# Fitting a minibinder to the strands and loops of ApaG

This site on the bacterial protein ApaG poses a problem of mixed chemistry. Nonpolar side chains lie among charged ones, and both strands and loops expose backbone groups. A binder that displaces water from such a surface has to make up for the hydrogen bonds that the water supplied.

The target sequence is: MAQPRFDCSVRVQYLEDRSEPPDGPYAFSYTVTVRNTGDIAAQLVARHWIVTDAQGQVEEVRGLAVVGHQPLLAPGESFEYTSWTMIATPFGRMRGTFFCMTEDAHAFEAPVPEFALVSPGQLH

The starting minibinder, 94 residues long, is: SKKLVRRLVNLYKDSKTGKYVVEHSDEKTPKERVEVDLTDEDVYDKSKVEKVLRKILGVDDAEVIKTVILHLQDEDGNPYDAYLLVVDFTVDSP

This is the structural model for those sequences.
Amino acid sequence: MAQPRFDCSVRVQYLEDRSEPPDGPYAFSYTVTVRNTGDIAAQLVARHWIVTDAQGQVEEVRGLAVVGHQPLLAPGESFEYTSWTMIATPFGRMRGTFFCMTEDAHAFEAPVPEFALVSPGQLH
Amino acid sequence: SKKLVRRLVNLYKDSKTGKYVVEHSDEKTPKERVEVDLTDEDVYDKSKVEKVLRKILGVDDAEVIKTVILHLQDEDGNPYDAYLLVVDFTVDSP
């Protein structure tokens, strides 16, 4: 029995030139690395993001895969991409899930652990 | 000789044109996007979808073996459905 698994990690960067403090918006890029740590090749098909700002405003995004790609990853392969988001507050949180399909047509989901969106100088 | 290929294909209605589009999903950079002459009812007709896929893929034996419906949002946040098709066909191999 094949064991499909993608592991996801994210690094975030505040985009000062796209942000308008103190009233917002606050823009961030996020770079996602997706690695096939399973034993079967699989394709990244679709994404689901949940973005929450500090006031509790929630935005959901559901789309076909990432930045025009639906990469097929062999075991041990990785794929990295960068995208961006905007929130109304100087900090927030983001979490998600990728919908994936193995080469033998079995669907699975890969979670993206929650990560912070924090602008510089927010903390006092 | 013939080699069996399995490909993931996206089928959805383009919100700007109102026409169905087929996109190939098994490459690292999807490059082919083809408008197709299917109605809303046609997308549930396996034979009609397979006929369109055979034309696009240039093969005579494409078969849809699985369909998954994805509930997505367009750029404006409006909901739409995409049909992920698992397609088997053969190609010539040296």
């Amino acid at each position: 029995m094949a064991q499909p698994r993608f592991d996801c990690s994210v690094r975030v960067q505040y985009l000062e030139d796209r942000s308008e403090p103190p009233d917002g918006p606050y823009a961030f890029s996020y770079t996602v690395t997706v690695r096939n740590t399973g034993d079967i090749a699989a394709q990244l098909v679709a994404r689901h993001w949940i973005v929450t700002d500090a006031q509790g405003q929630v935005e959901e995004v559901r789309g076909l895969a990432v930045v025009g790609h639906q990469p097929l990853l062999a075991p041990g392969e990785s794929f990295e991409y960068t995208s961006w988001t905007m929130i109304a507050t100087p900090f927030g949180r983001m979490r998600g899930t990728f919908f994936c399909m193995t080469e033998d047509a079995h669907a699975f989901e890969a979670p993206v652990p929650e990560f912070a969106l924090v602008s510089p100088g927010q903390l006092h | 000789s013939k080699k069996l290929v399995r490909r993931l294909v996206n089928l959805y209605k383009d919100s700007k044109t109102g026409k169905y589009v087929v996109e190939h999903s098994d490459e690292k950079t999807p490059k082919e996007r083809v408008e197709v002459d299917l109605t809303d009812e046609d997308v549930y007709d396996k034979s009609k979808v397979e006929k369109v896929l055979r034309k696009i893929l240039g093969v005579d034996d494409a078969e849809v073996i699985k369909t998954v419906i994805l509930h997505l949002q367009d750029e404006d946040g409006n909901p739409y459905d995409a049909y992920l098709l698992v397609v088997d066909f053969t190609v010539d191999s040296p």

Each design makes one edit to the parent, the best binder so far. All structures and effects described here are predictions from a model, plausible but untested by experiment.

## Design 1: Q73R

Binder Q73, in strand 4, pairs backbones with target R62, packs against it and makes a further hydrogen bond to its backbone. With arginine, the design is predicted to bind more loosely than the parent. Only the backbone pairing survives. Placing a positive charge beside the target's arginine is a likely cause, and Q73 stays.

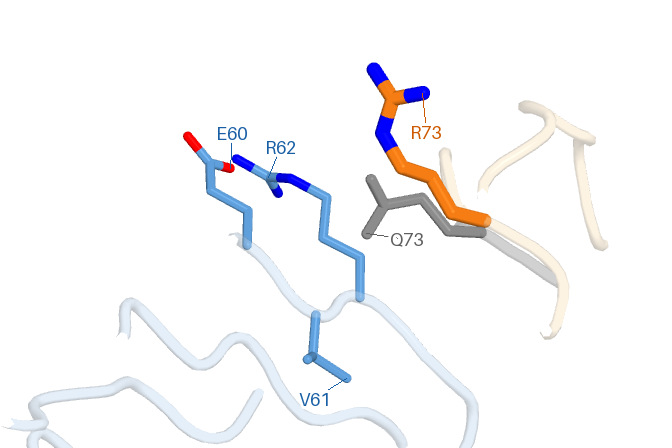
Q73R near target E60, V61 and R62, with the old side chain gray, the new one orange and target residues blue. In every panel, a dashed line is a polar contact in that particular model; the text counts only contacts that most of the models share.

## Design 2: V68I

Binder V68, also in strand 4, rests against target F99. The edit to isoleucine is computed to be affinity-reducing. I68 meets target M101 instead, which suggests that the extra carbon does not fit comfortably where valine sits.

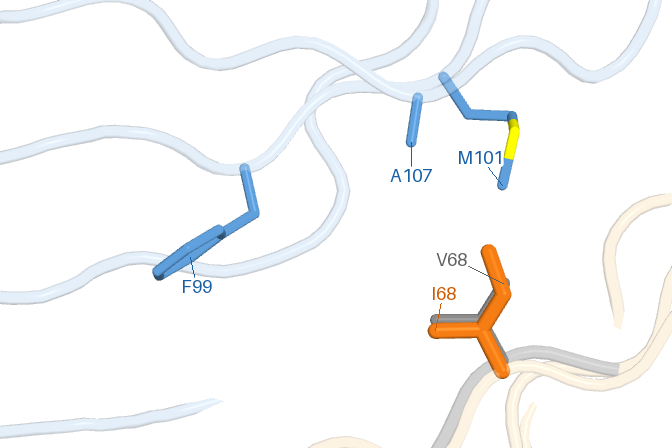
V68I with target F99, M101 and A107.

## Design 3: D26S

D26 lies in a binder loop and only grazes target Q43. With serine in its place, the modelled complex holds about as well as before. S26 has no lasting contact with the target, but there was little to lose. The parent is retained.

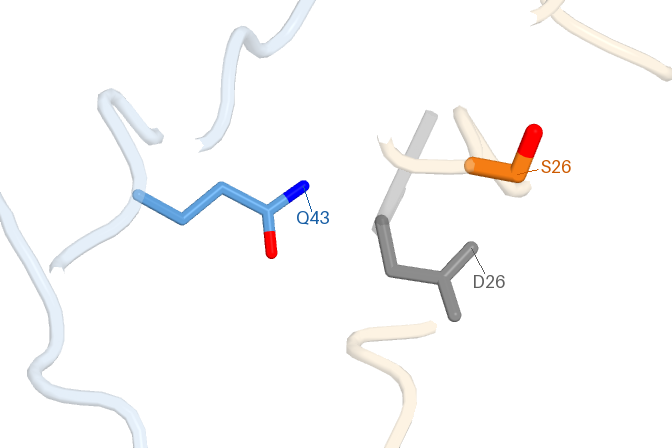
D26S beside target Q43.

## Design 4: D26N

The same aspartate, at the fringe of target Q43, now becomes its neutral amide. Of parent and variant, the better predicted binder is the variant. N26 makes no stable target contact, and serine also removed the charge, so neither contacts nor charge alone explain the gain. D26N is carried forward.

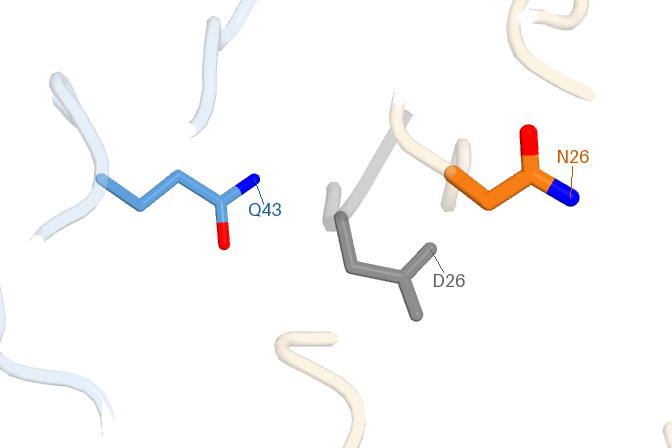
D26N beside target Q43.

## Design 5: K66S

From strand 4, binder K66 donates a hydrogen bond to the backbone of target A105. Under K66S, predicted binding is far worse. Serine loses touch with the target, probably because it is too short to span the gap that lysine crosses.

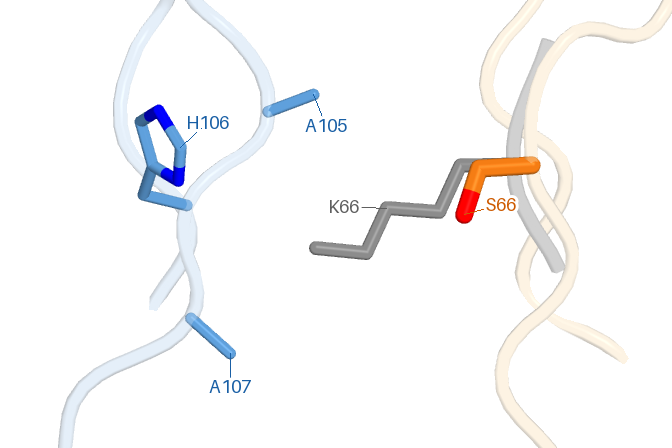
K66S with target A105, H106 and A107.

## Design 6: K31L

Binder loop residue K31 just brushes target G68. In this binder, K31L greatly boosts predicted binding. L31 forms a backbone-to-backbone hydrogen bond with G68 and packs against target G68 and Q70, although binder V68 loses its contact with target F99. Leucine appears to seat the two loops together, and it joins the parent.

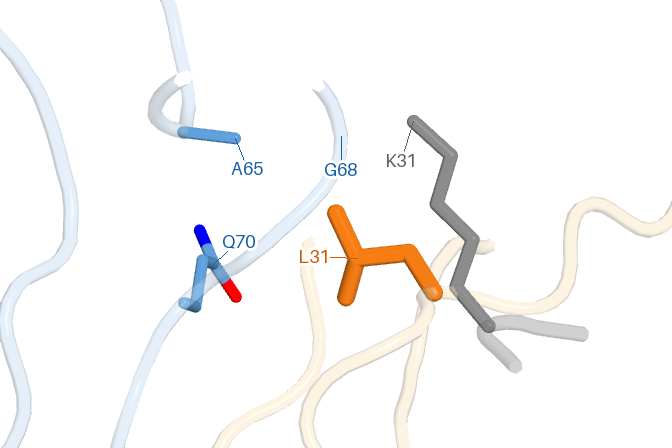
K31L with target A65, G68 and Q70.

## Design 7: L72V

The binder's L72, in strand 4, lies across target R62, G63 and L64. The valine design is expected to bind about as tightly as the parent. V72 no longer reaches L64, and binder Q73 stops packing against R62, but binder A82 now meets L64 and may compensate. The edit is not kept.

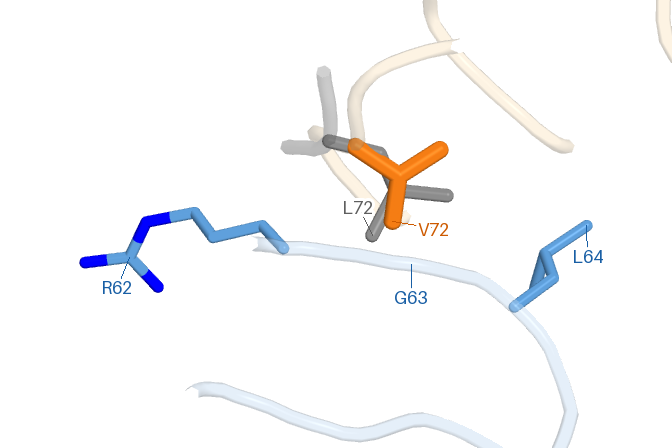
Binder L72V with target R62, G63 and L64.

## Design 8: Q73N

This edit shortens binder Q73, which holds target R62 through both backbone and side chain. It is computed to be roughly affinity-neutral, and the parent stands. N73 keeps only the backbone pairing, just as arginine did. The earlier penalty therefore seems to come from arginine's charge or bulk rather than from the missing glutamine contacts.

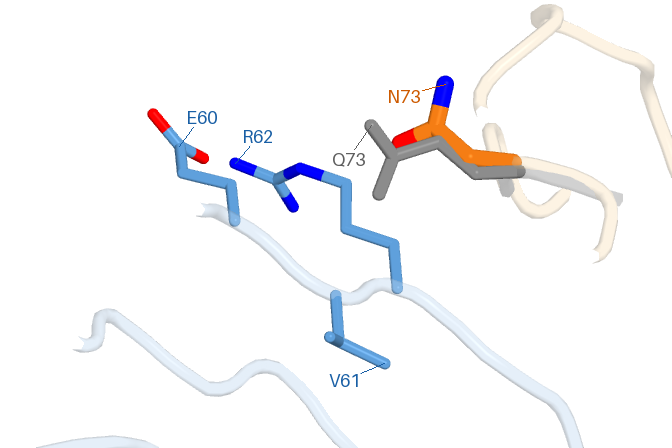
Q73N with target E60, V61 and R62.

## Design 9: R6N

In the current parent, R6 of strand 1 hydrogen-bonds to the backbone of target E103. Owing to R6N, the modelled complex weakens. N6 only skims E103, presumably lacking the reach to keep the bond.

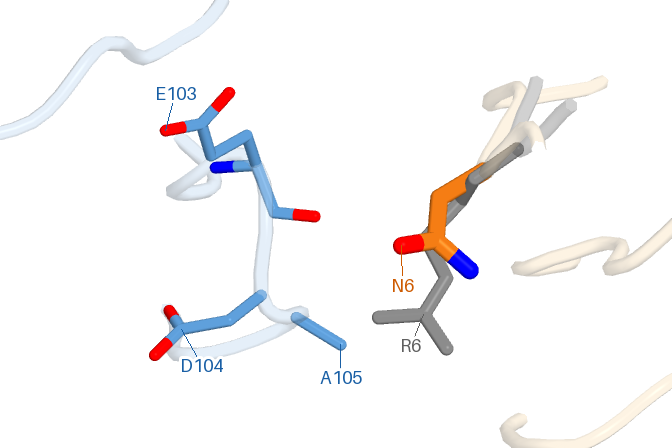
R6N with target E103, D104 and A105.

## Design 10: L84F

Binder L84, in strand 5, packs against target V45. Of the parent and the phenylalanine variant, the parent is predicted to bind far better. F84 touches both V45 and target M101, and binder V68 regains target F99. These added contacts do not account for the loss, though a rigid ring may be too bulky for this space.

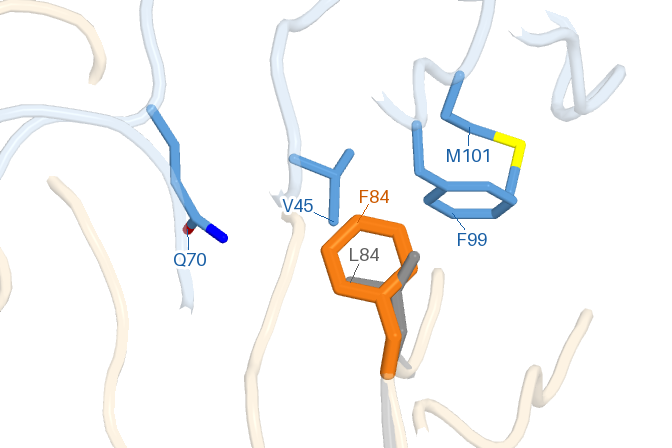
L84F with target V45, Q70, F99 and M101.

## Design 11: L31A

Binder L31 bonds to the backbone of target G68 and nestles against G68 and Q70. When it is trimmed to alanine, computed binding is much worse. A31 keeps the hydrogen bond but loses the packing, implying that the side chain supplies much of this position's value.

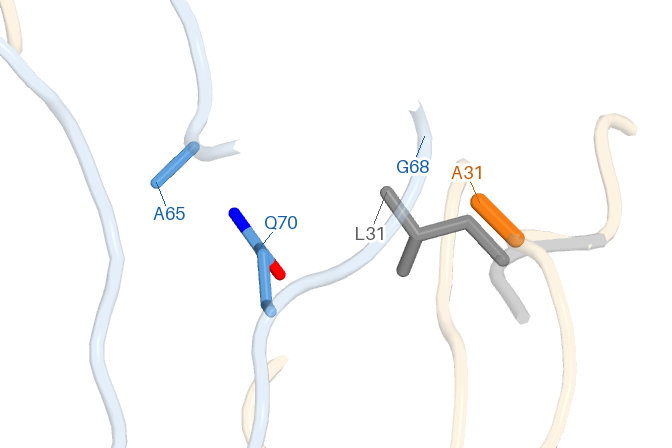
L31A with target A65, G68 and Q70.

## Design 12: E27G

E27, in the same binder loop, has no persistent target contact. Here E27G improves predicted binding. G27 pairs its backbone with that of the target's L72, and neighboring binder K28 gains a hydrogen bond to the same residue's backbone. Glycine probably permits a loop shape or a close approach that a side chain hinders. The edit is carried forward.

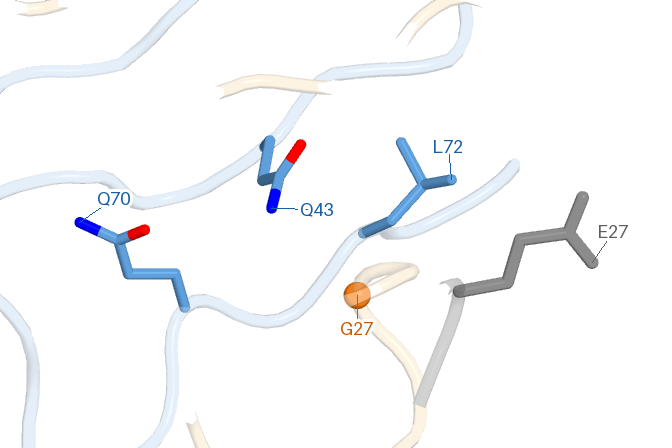
E27G with target Q43, Q70 and L72, the old binder overlaid on the new pose.

## Design 13: L31N

Binder L31, packed against target G68 and Q70, gives way to a polar residue of similar size. The resulting design is predicted to bind about as tightly as the parent. N31 keeps the G68 backbone bond and both packs against and hydrogen-bonds to Q70, while binder S25 gains contacts with target Q43 and Q70. Polar interactions may replace the lost nonpolar packing. Leucine stays.

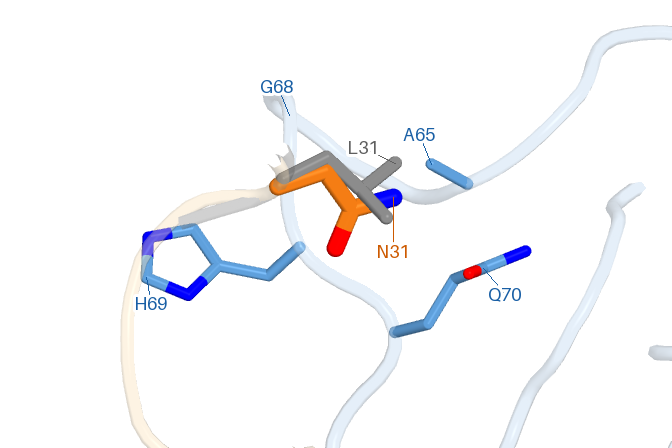
L31N with target A65, G68, H69 and Q70.

## Design 14: H71K

Binder H71, in strand 4, makes only glancing contact with target R62. The model rates H71K as roughly neutral for affinity. K71 is just as peripheral, which may be why this positive charge is tolerated. The parent is unchanged.

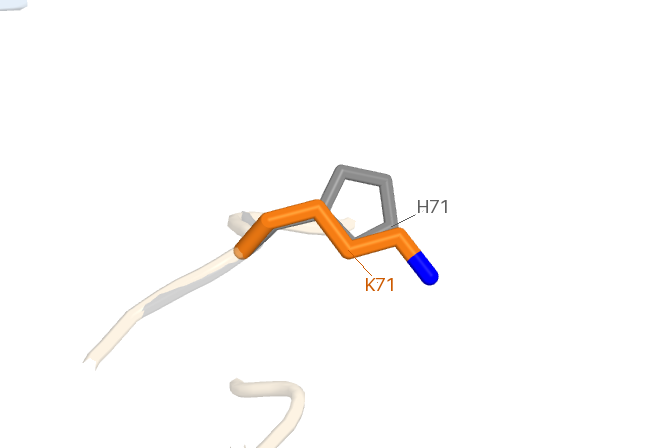
H71K, with no target residue near enough to be drawn.

## Design 15: G27I

Binder G27 shares a backbone hydrogen bond with target L72. With isoleucine here, the predicted complex weakens sharply. I27 packs against that leucine, but the backbone bond disappears, and binder K28 loses both its bond to target L72 and its salt bridge to target E77. The branched side chain seems to hold the loop away from its polar partners.

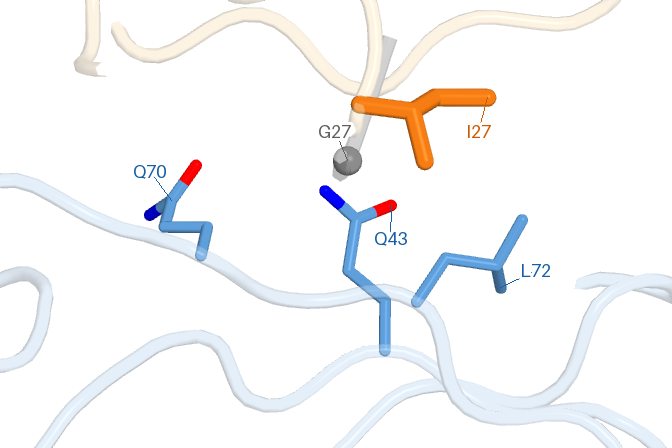
G27I with target Q43, Q70 and L72.

## Design 16: L31F

An aromatic ring replaces binder L31 at its contact with target G68 and Q70. Between the two, the parent is by far the better predicted binder. F31 retains the backbone bond and spreads over target A65, G68, H69 and Q70. Contacts alone do not explain the result, but the ring may crowd the target loop.

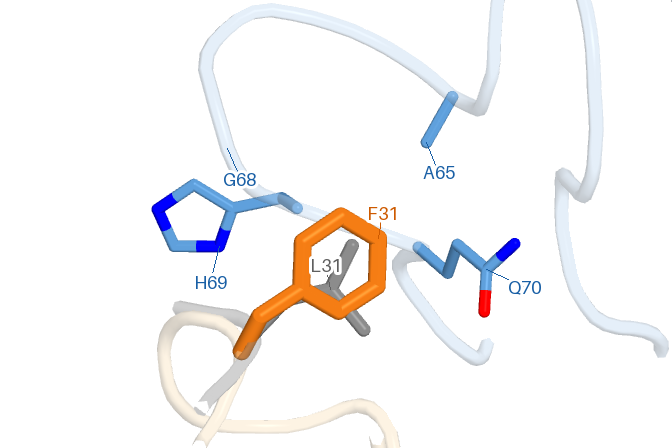
L31F with target A65, G68, H69 and Q70.

## Design 17: L72M

The binder's L72, against target R62, G63 and L64, becomes methionine. Under this edit, computed binding is essentially unaffected. M72 keeps those contacts and adds target A46, while binder A82 meets target L64. The position appears to accept several nonpolar shapes, and the edit is not adopted.

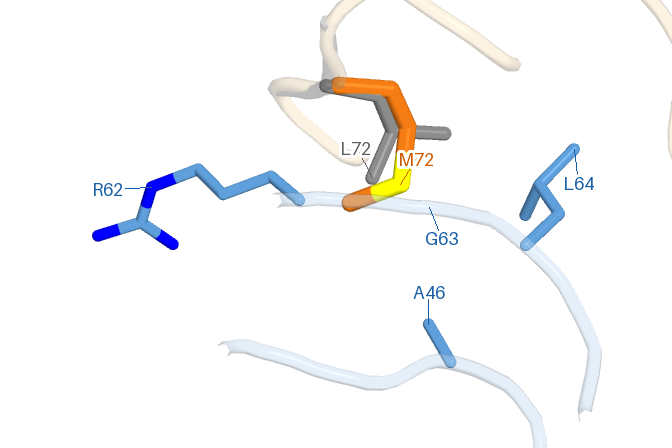
Binder L72M with target A46, R62, G63 and L64.

## The final design

The best binder overall is design 12, which combines D26N, K31L and E27G and is predicted to bind far better than the start.

Its sequence is: SKKLVRRLVNLYKDSKTGKYVVEHSNGKTPLERVEVDLTDEDVYDKSKVEKVLRKILGVDDAEVIKTVILHLQDEDGNPYDAYLLVVDFTVDSP

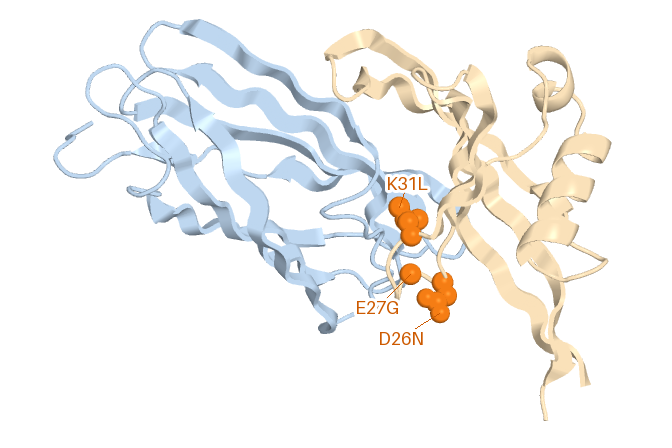
The final complex, with the target pale blue, the binder pale orange and side chains that differ from the start as orange spheres.

## What ApaG wants from a binder

The predictions favor a nonpolar face on the binder's strands. Binder L8 and L84 cover target M101, with L84 also on V45, while binder L70 meets target F99 and binder V86 meets target A105. Binder N10, Y12 and L72 gather around target L64, and N10 also hydrogen-bonds to target Q70. Leucine is preferred to phenylalanine at binder position 84 and valine to isoleucine at 68, whereas 72 accepts leucine, valine or methionine.

Around this face, the modelled interface relies on hydrogen bonds to the target's backbone. Long donors, binder R6 and K66, reach target E103 and A105. Binder position 73 pairs with target R62 and does well with either neutral amide. In the binder loop, the predictions favor asparagine at 26, glycine at 27 so that K28 can engage the target, and a medium-sized leucine or asparagine at 31.

They argue against shortening binder residues 6 or 66, placing arginine at 73, adding bulk at 27 or 84, and using alanine, lysine or phenylalanine at 31. A side chain that touches more of ApaG does not necessarily improve predicted binding.